Designing a minibinder against a phage protein

The target is a phage protein, with this sequence: MAERFRKKPVVIEARQTGVNYDIDCEILAWSGGKLRHPDETEPNELFVIPTLEGQMVVSIGDWVIQGVKGEFYPCKPDIFEQTYEKEN

The starting minibinder has this sequence: MAEKPEEIDEEELERLARELARAKTYQERLRALAEIGIYLGVPGGLEAAIKEKLGEVKRKAIRKLIRILEREAEEGRDSEELREIIRALQKVLQ

All structures and changes in binding described here come from computation, not from experiment.

Problem: The starting binder is the current lead. What happens with Y26I in its second helix and P43I in the loop that follows?

Solution: The design is predicted to bind far worse. Binder Y26 lies against target G18, Y21, D24, L46 and I60, and hydrogen bonds to D24 and the backbone of N20 and Y21, whereas binder P43 only grazes target C25 and A29. The variant cannot be placed reliably on the target. Losing the tyrosine is the likelier cause, though the substitutions are not separated.

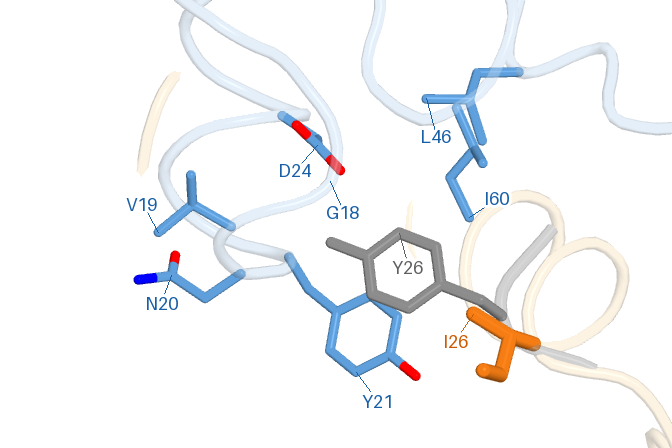
Y26I overlaid on the earlier pose, with the old side chain gray, the new one orange, and target residues including Y21, D24 and I60 blue. Dashes in these pictures mark polar contacts in a single prediction; a bond that most other predictions lack is treated as absent in the text.

Problem: How does the binder fare with R31L in helix 2 and G44W in the loop?

Solution: The predicted loss is large. Binder R31 rests on target L35 and P38 and hydrogen bonds to the backbone of R36, while binder G44 skims target D22, C25, E26 and A29. No trustworthy bound arrangement emerges, and either the missing arginine or the bulky tryptophan could be responsible.

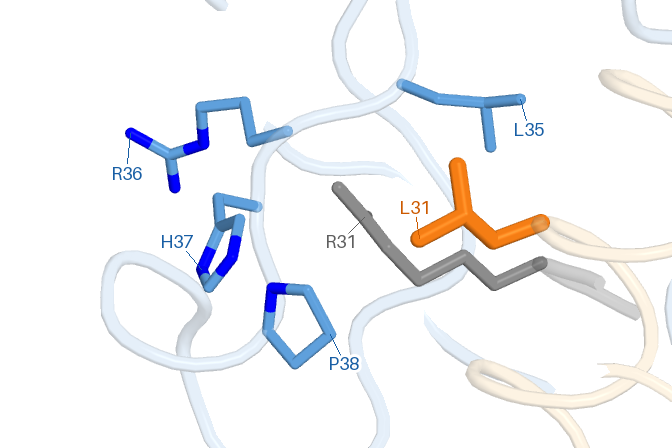
R31L beside target L35, R36, H37 and P38.

Problem: What does L33Y, in helix 2, do?

Solution: Predicted binding is essentially unchanged, so leucine stays. Binder L33 touches target Y21, and tyrosine also reaches C25 and hydrogen bonds to D22. However, binder Y26 loses its bond to the target Y21 backbone and binder R31 leaves target L35, which may cancel the benefit.

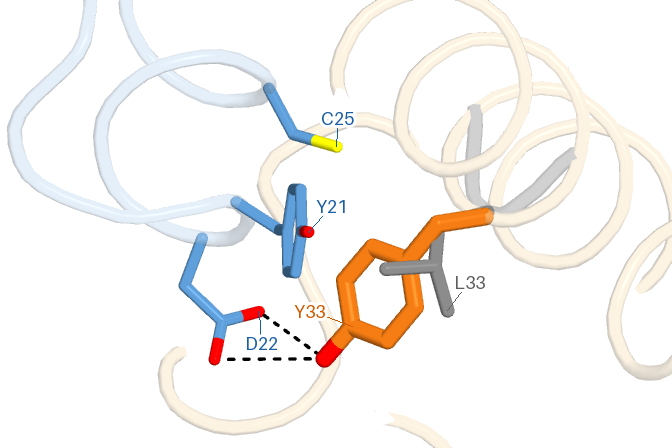
L33Y with target Y21, D22 and C25.

Problem: What comes of pairing L30F in helix 2 with K58Q in helix 4?

Solution: The pair is computed to be favorable, and this design becomes the current lead. Binder L30 contacts target Y21, D24 and L46. Phenylalanine gives up Y21 but adds C25, L28 and F47, a largely nonpolar patch suited to a broad ring. Binder Q27 also gains a hydrogen bond to the backbone of target E42. Position 58 has no lasting target contact before or after, so L30F is the more plausible source, although it is not tested alone.

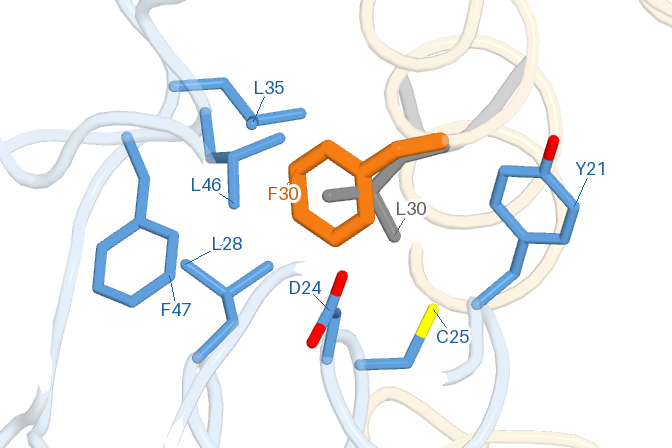
L30F among target Y21, D24, C25, L28, L46 and F47.

Problem: How does the loop substitution G44I affect binding?

Solution: It is predicted to impair binding and is dropped. Glycine lightly touches target D22, C25, E26 and A29, while isoleucine brushes only C25, although binder I38 now meets target L35. The loop may need the small size or backbone freedom of glycine.

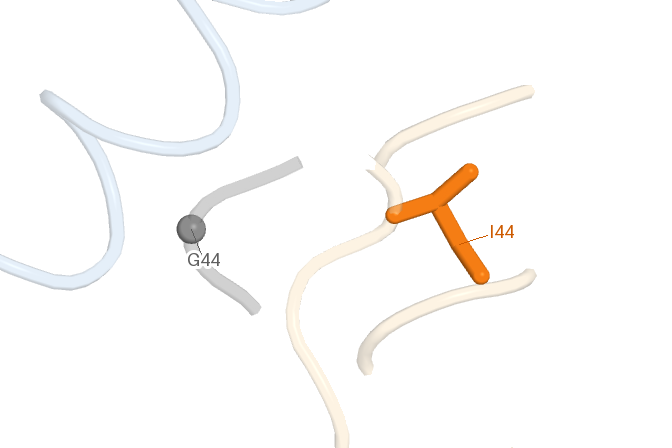
G44I, with the old binder overlaid on the new pose and no target residue near enough to show.

Problem: What if helix 2 carries R31W?

Solution: The computed effect is neutral, and arginine is retained. Tryptophan gives up the hydrogen bond to the target R36 backbone but lies against L35 and H37 as well as P38. Binder Q27 meanwhile shifts from target N44 toward target P38, T41 and P43. Broader packing may make up for the lost bond.

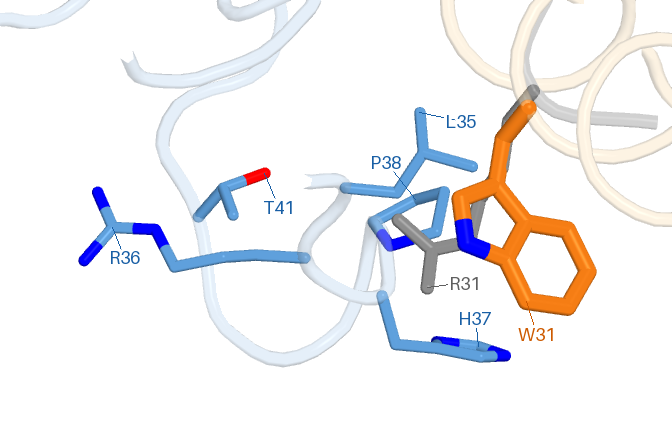
R31W near target L35, R36, H37, P38 and T41.

Problem: What follows from P43R and G44L together in the loop?

Solution: The design is predicted to bind worse, leaving the current lead in place. Already faint contacts thin out, with binder R43 just reaching target A29 and binder L44 just reaching target D22 and C25. Binder F30 does gain contact with target Y21. Proline and glycine both shape turns, so replacing them may disturb the loop.

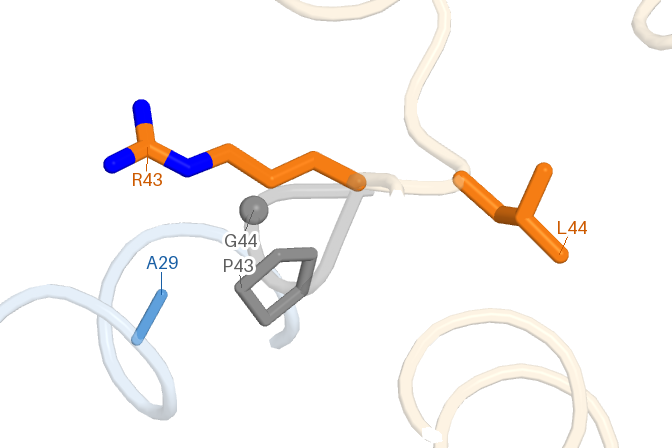
P43R and G44L near target A29, with the old binder overlaid on the new pose.

Problem: And what does G44L do alone?

Solution: It is computed to be unfavorable and is not kept. Leucine grazes only target C25, and binder E47 loses its backbone hydrogen bond to target D22. As with isoleucine, a larger side chain finds no firm contact, and it may displace the start of helix 3.

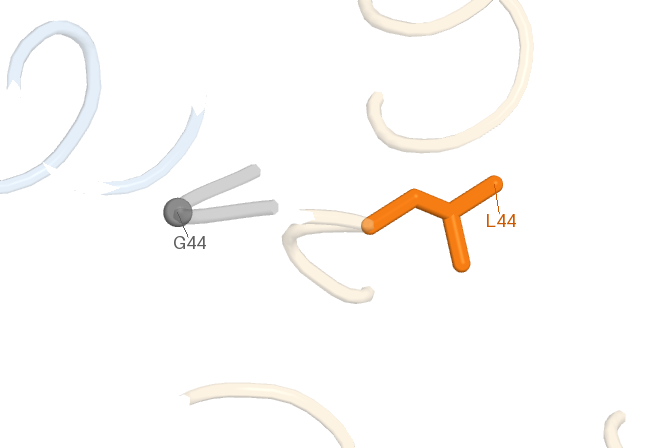
G44L, with the old binder superimposed on the new pose and no target residue within drawing range.

Problem: How does Y26R in helix 2 compare with the current lead?

Solution: The result is a predicted loss, so tyrosine stays. Arginine forms a salt bridge with target D24 and still touches Y21 and I60, but it loses target G18 and L46 and the bonds to the backbone of N20 and Y21. This site appears to value the ring and hydroxyl of tyrosine above a complementary charge.

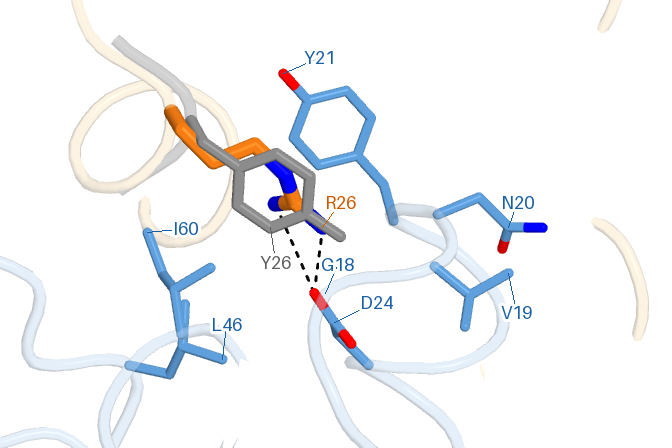
Y26R among target G18, N20, Y21, D24, L46 and I60.

Problem: What is the effect of Q27E, one position along the helix?

Solution: Predicted binding holds level, and the substitution is not adopted. Glutamine hydrogen bonds to the backbone of target E42 and E45. Glutamate, whose side chain lacks a donor, simply rests against target N44, E45, L46 and I60. Binder R31 trades target R36 and P38 for T41 and the E45 backbone, so the interface seems to rearrange without net benefit.

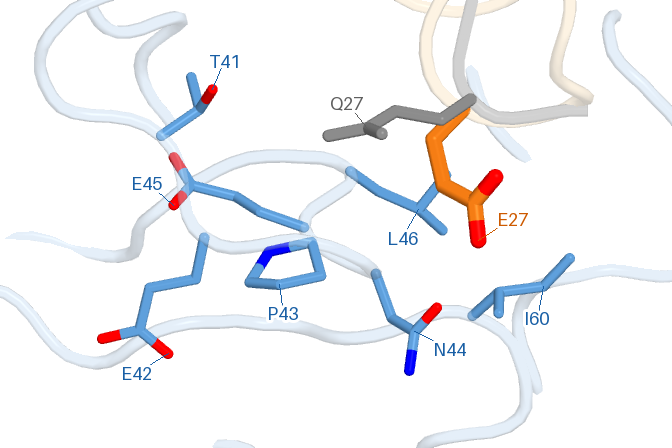
Q27E with target E42, N44, E45, L46 and I60.

Problem: What happens with L46F in the binder's third helix?

Solution: Computed binding is much the same, and the current lead stands. Both residues hydrogen bond to target D22 through their backbone, which requires no particular side chain. The ring adds some contact with D22, apparently of little value.

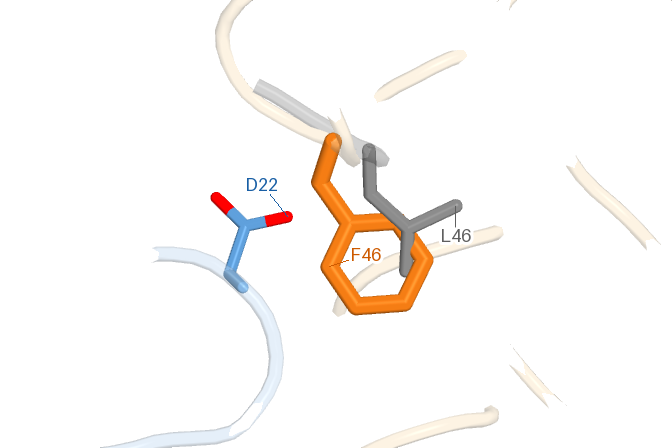
Binder L46F next to target D22.

Problem: How does Q27R in helix 2 fare together with E47K in helix 3?

Solution: There is no clear predicted change, so the pair is set aside. Binder R27 keeps target N44 and the bond to the E45 backbone, and hydrogen bonds to T41 in place of E42. Binder K47 removes a like-charge pairing with target D22 and still touches it, but the backbone bonds from binder positions 46 and 47 to D22 disappear. Gains and losses may offset each other.

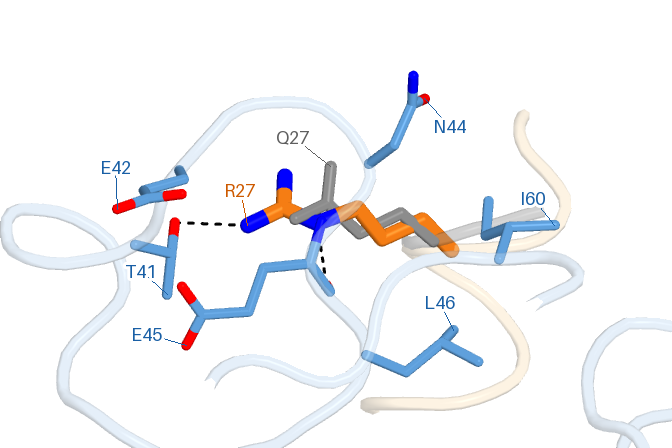
Q27R with target T41, E42, N44 and E45.

Problem: What does the binder's L46Y do in helix 3?

Solution: It is computed to be neutral, and leucine remains. Like phenylalanine, tyrosine preserves the backbone bond to target D22 and leans against that residue. The backbone seems to matter more here than the side chain.

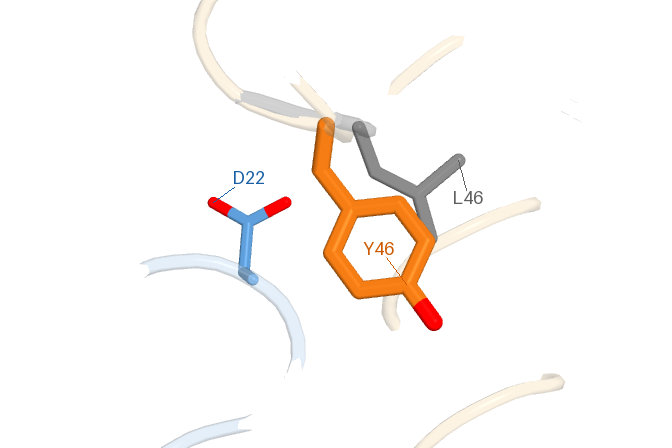
Binder L46Y next to target D22.

Problem: What if E47K is paired with Q27N?

Solution: The design is predicted to bind about as well as the current lead, which stays. The shorter asparagine loses glutamine's contacts with target E42, N44 and E45 and touches only I60. Binder K47 again sheds both the like-charge pairing and the backbone bond with target D22. The contacts do not readily explain why these losses cost so little.

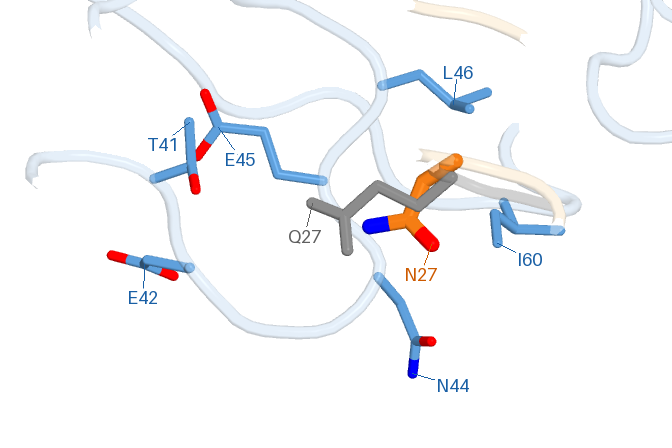
Q27N with target E42, N44, E45 and I60.

Problem: How does Q27R perform by itself?

Solution: It is predicted to improve binding and joins the current lead. The long, positive side chain exchanges the bond to the target E42 backbone for one to T41, keeping N44 and the E45 backbone, in an acidic stretch that plausibly suits it. Binder Y26 gains packing and a hydrogen bond at target V19, and binder F30 reaches target L35. Binder E47 no longer holds its charge near target D22, although binder R29 loses its bond to target Y21. The comparison suggests that E47K masks this gain in the earlier pair.

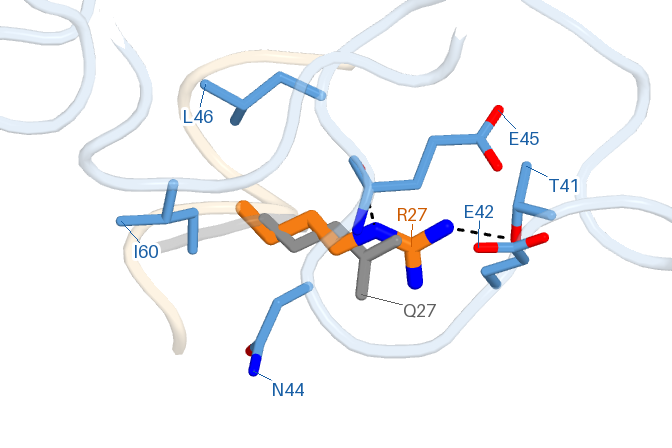
Q27R near target T41, E42, N44, E45 and I60.

Problem: What results from adding both R31W and E47K?

Solution: The combination is computed to be unfavorable and is discarded. Tryptophan covers target L35, R36 and P38 without arginine's bond to the R36 backbone, and lysine touches target D22 without the backbone bond that glutamate makes. Binder Y26 loses target V19 and binder R27 loses its bond to target T41, despite new packing on target E45 and L35. R31W alone is neutral on an earlier lead, so E47K or the combination may be at fault.

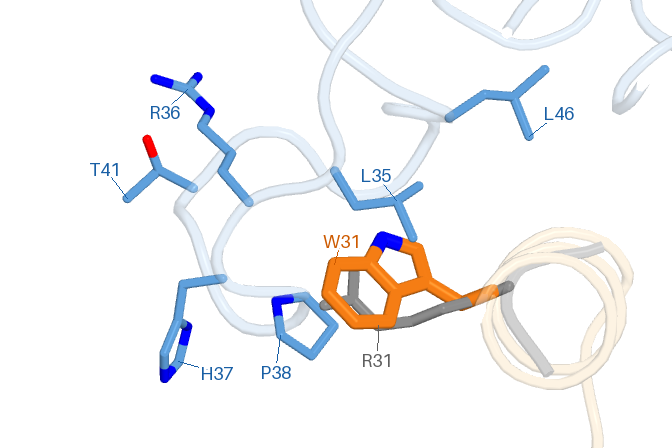
R31W beside target L35, R36, H37 and P38.

Problem: What difference does A49L in helix 3 make?

Solution: It brings a predicted gain and is carried into the current lead. Neither alanine nor leucine makes sustained contact with the target, so direct contacts do not explain the result. Binder R27 gains packing on target E45, and binder P43 settles against target A29. Leucine may steady helix 3 and the nearby loop.

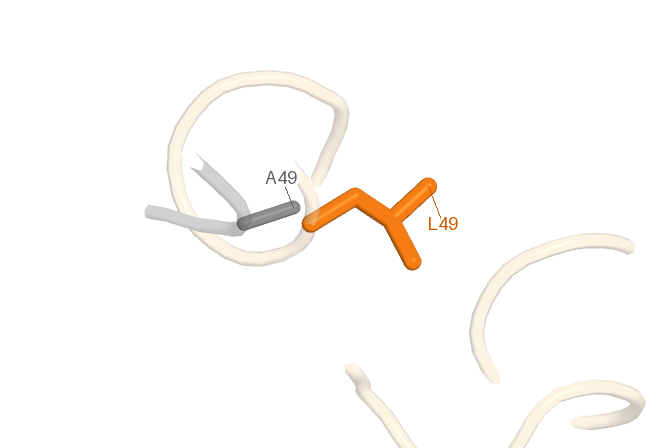
A49L, with no target residue close enough to appear.

Problem: How does the binder respond to R27F in helix 2 with G44Y in the loop?

Solution: It is predicted to bind much worse, and neither substitution is kept. Phenylalanine lies against target N44, L46 and I60 but cannot make arginine's hydrogen bonds to T41 and the E45 backbone. Binder Y44 only skims target C25, and binder Y26 loses target V19 and L46. Both substitutions could contribute.

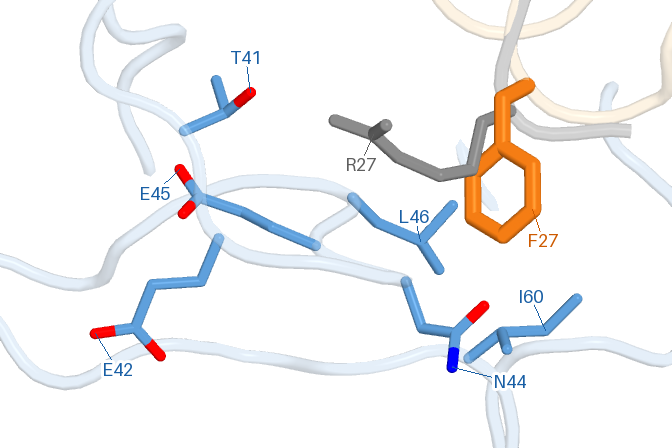
R27F among target T41, N44, E45, L46 and I60.

The best design overall carries Q27R, L30F, A49L and K58Q. It is predicted to bind far better than the start, with a confidently modelled interface. Its sequence is: MAEKPEEIDEEELERLARELARAKTYRERFRALAEIGIYLGVPGGLEALIKEKLGEVQRKAIRKLIRILEREAEEGRDSEELREIIRALQKVLQ

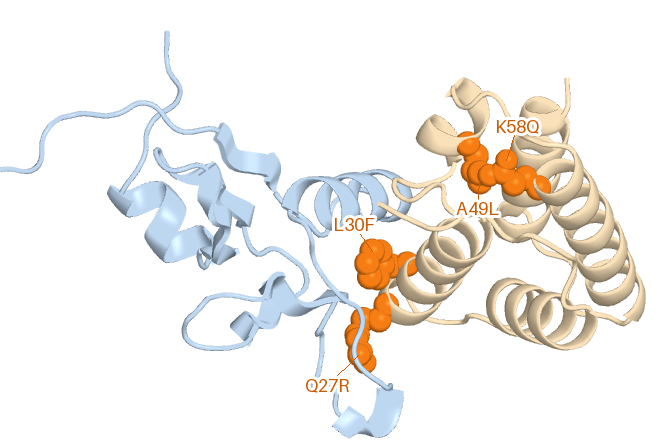
The final complex, with the target pale blue, the binder pale orange and the side chains that differ from the start as orange spheres.

Against this target, the predictions favor an interface carried by the binder's second helix. They favor tyrosine at position 26, combining packing and hydrogen bonds around target Y21 and D24, and arginine at 27, reaching target T41 and the E45 backbone. Phenylalanine at 30 appears to suit the nonpolar patch around target L28, L46 and F47. Position 31 accepts arginine or, at least as a single substitution, tryptophan against target L35 and P38. Away from the interface, leucine is preferred to alanine at 49.

Aromatic side chains at binder positions 33 and 46 bring no predicted benefit. The predictions argue against replacing binder Y26, and suggest caution with E47K, which is seen only in pairs but always accompanies lost backbone bonding to target D22. They also favor keeping glycine at 44, since every design with a bulky residue there is predicted to bind worse.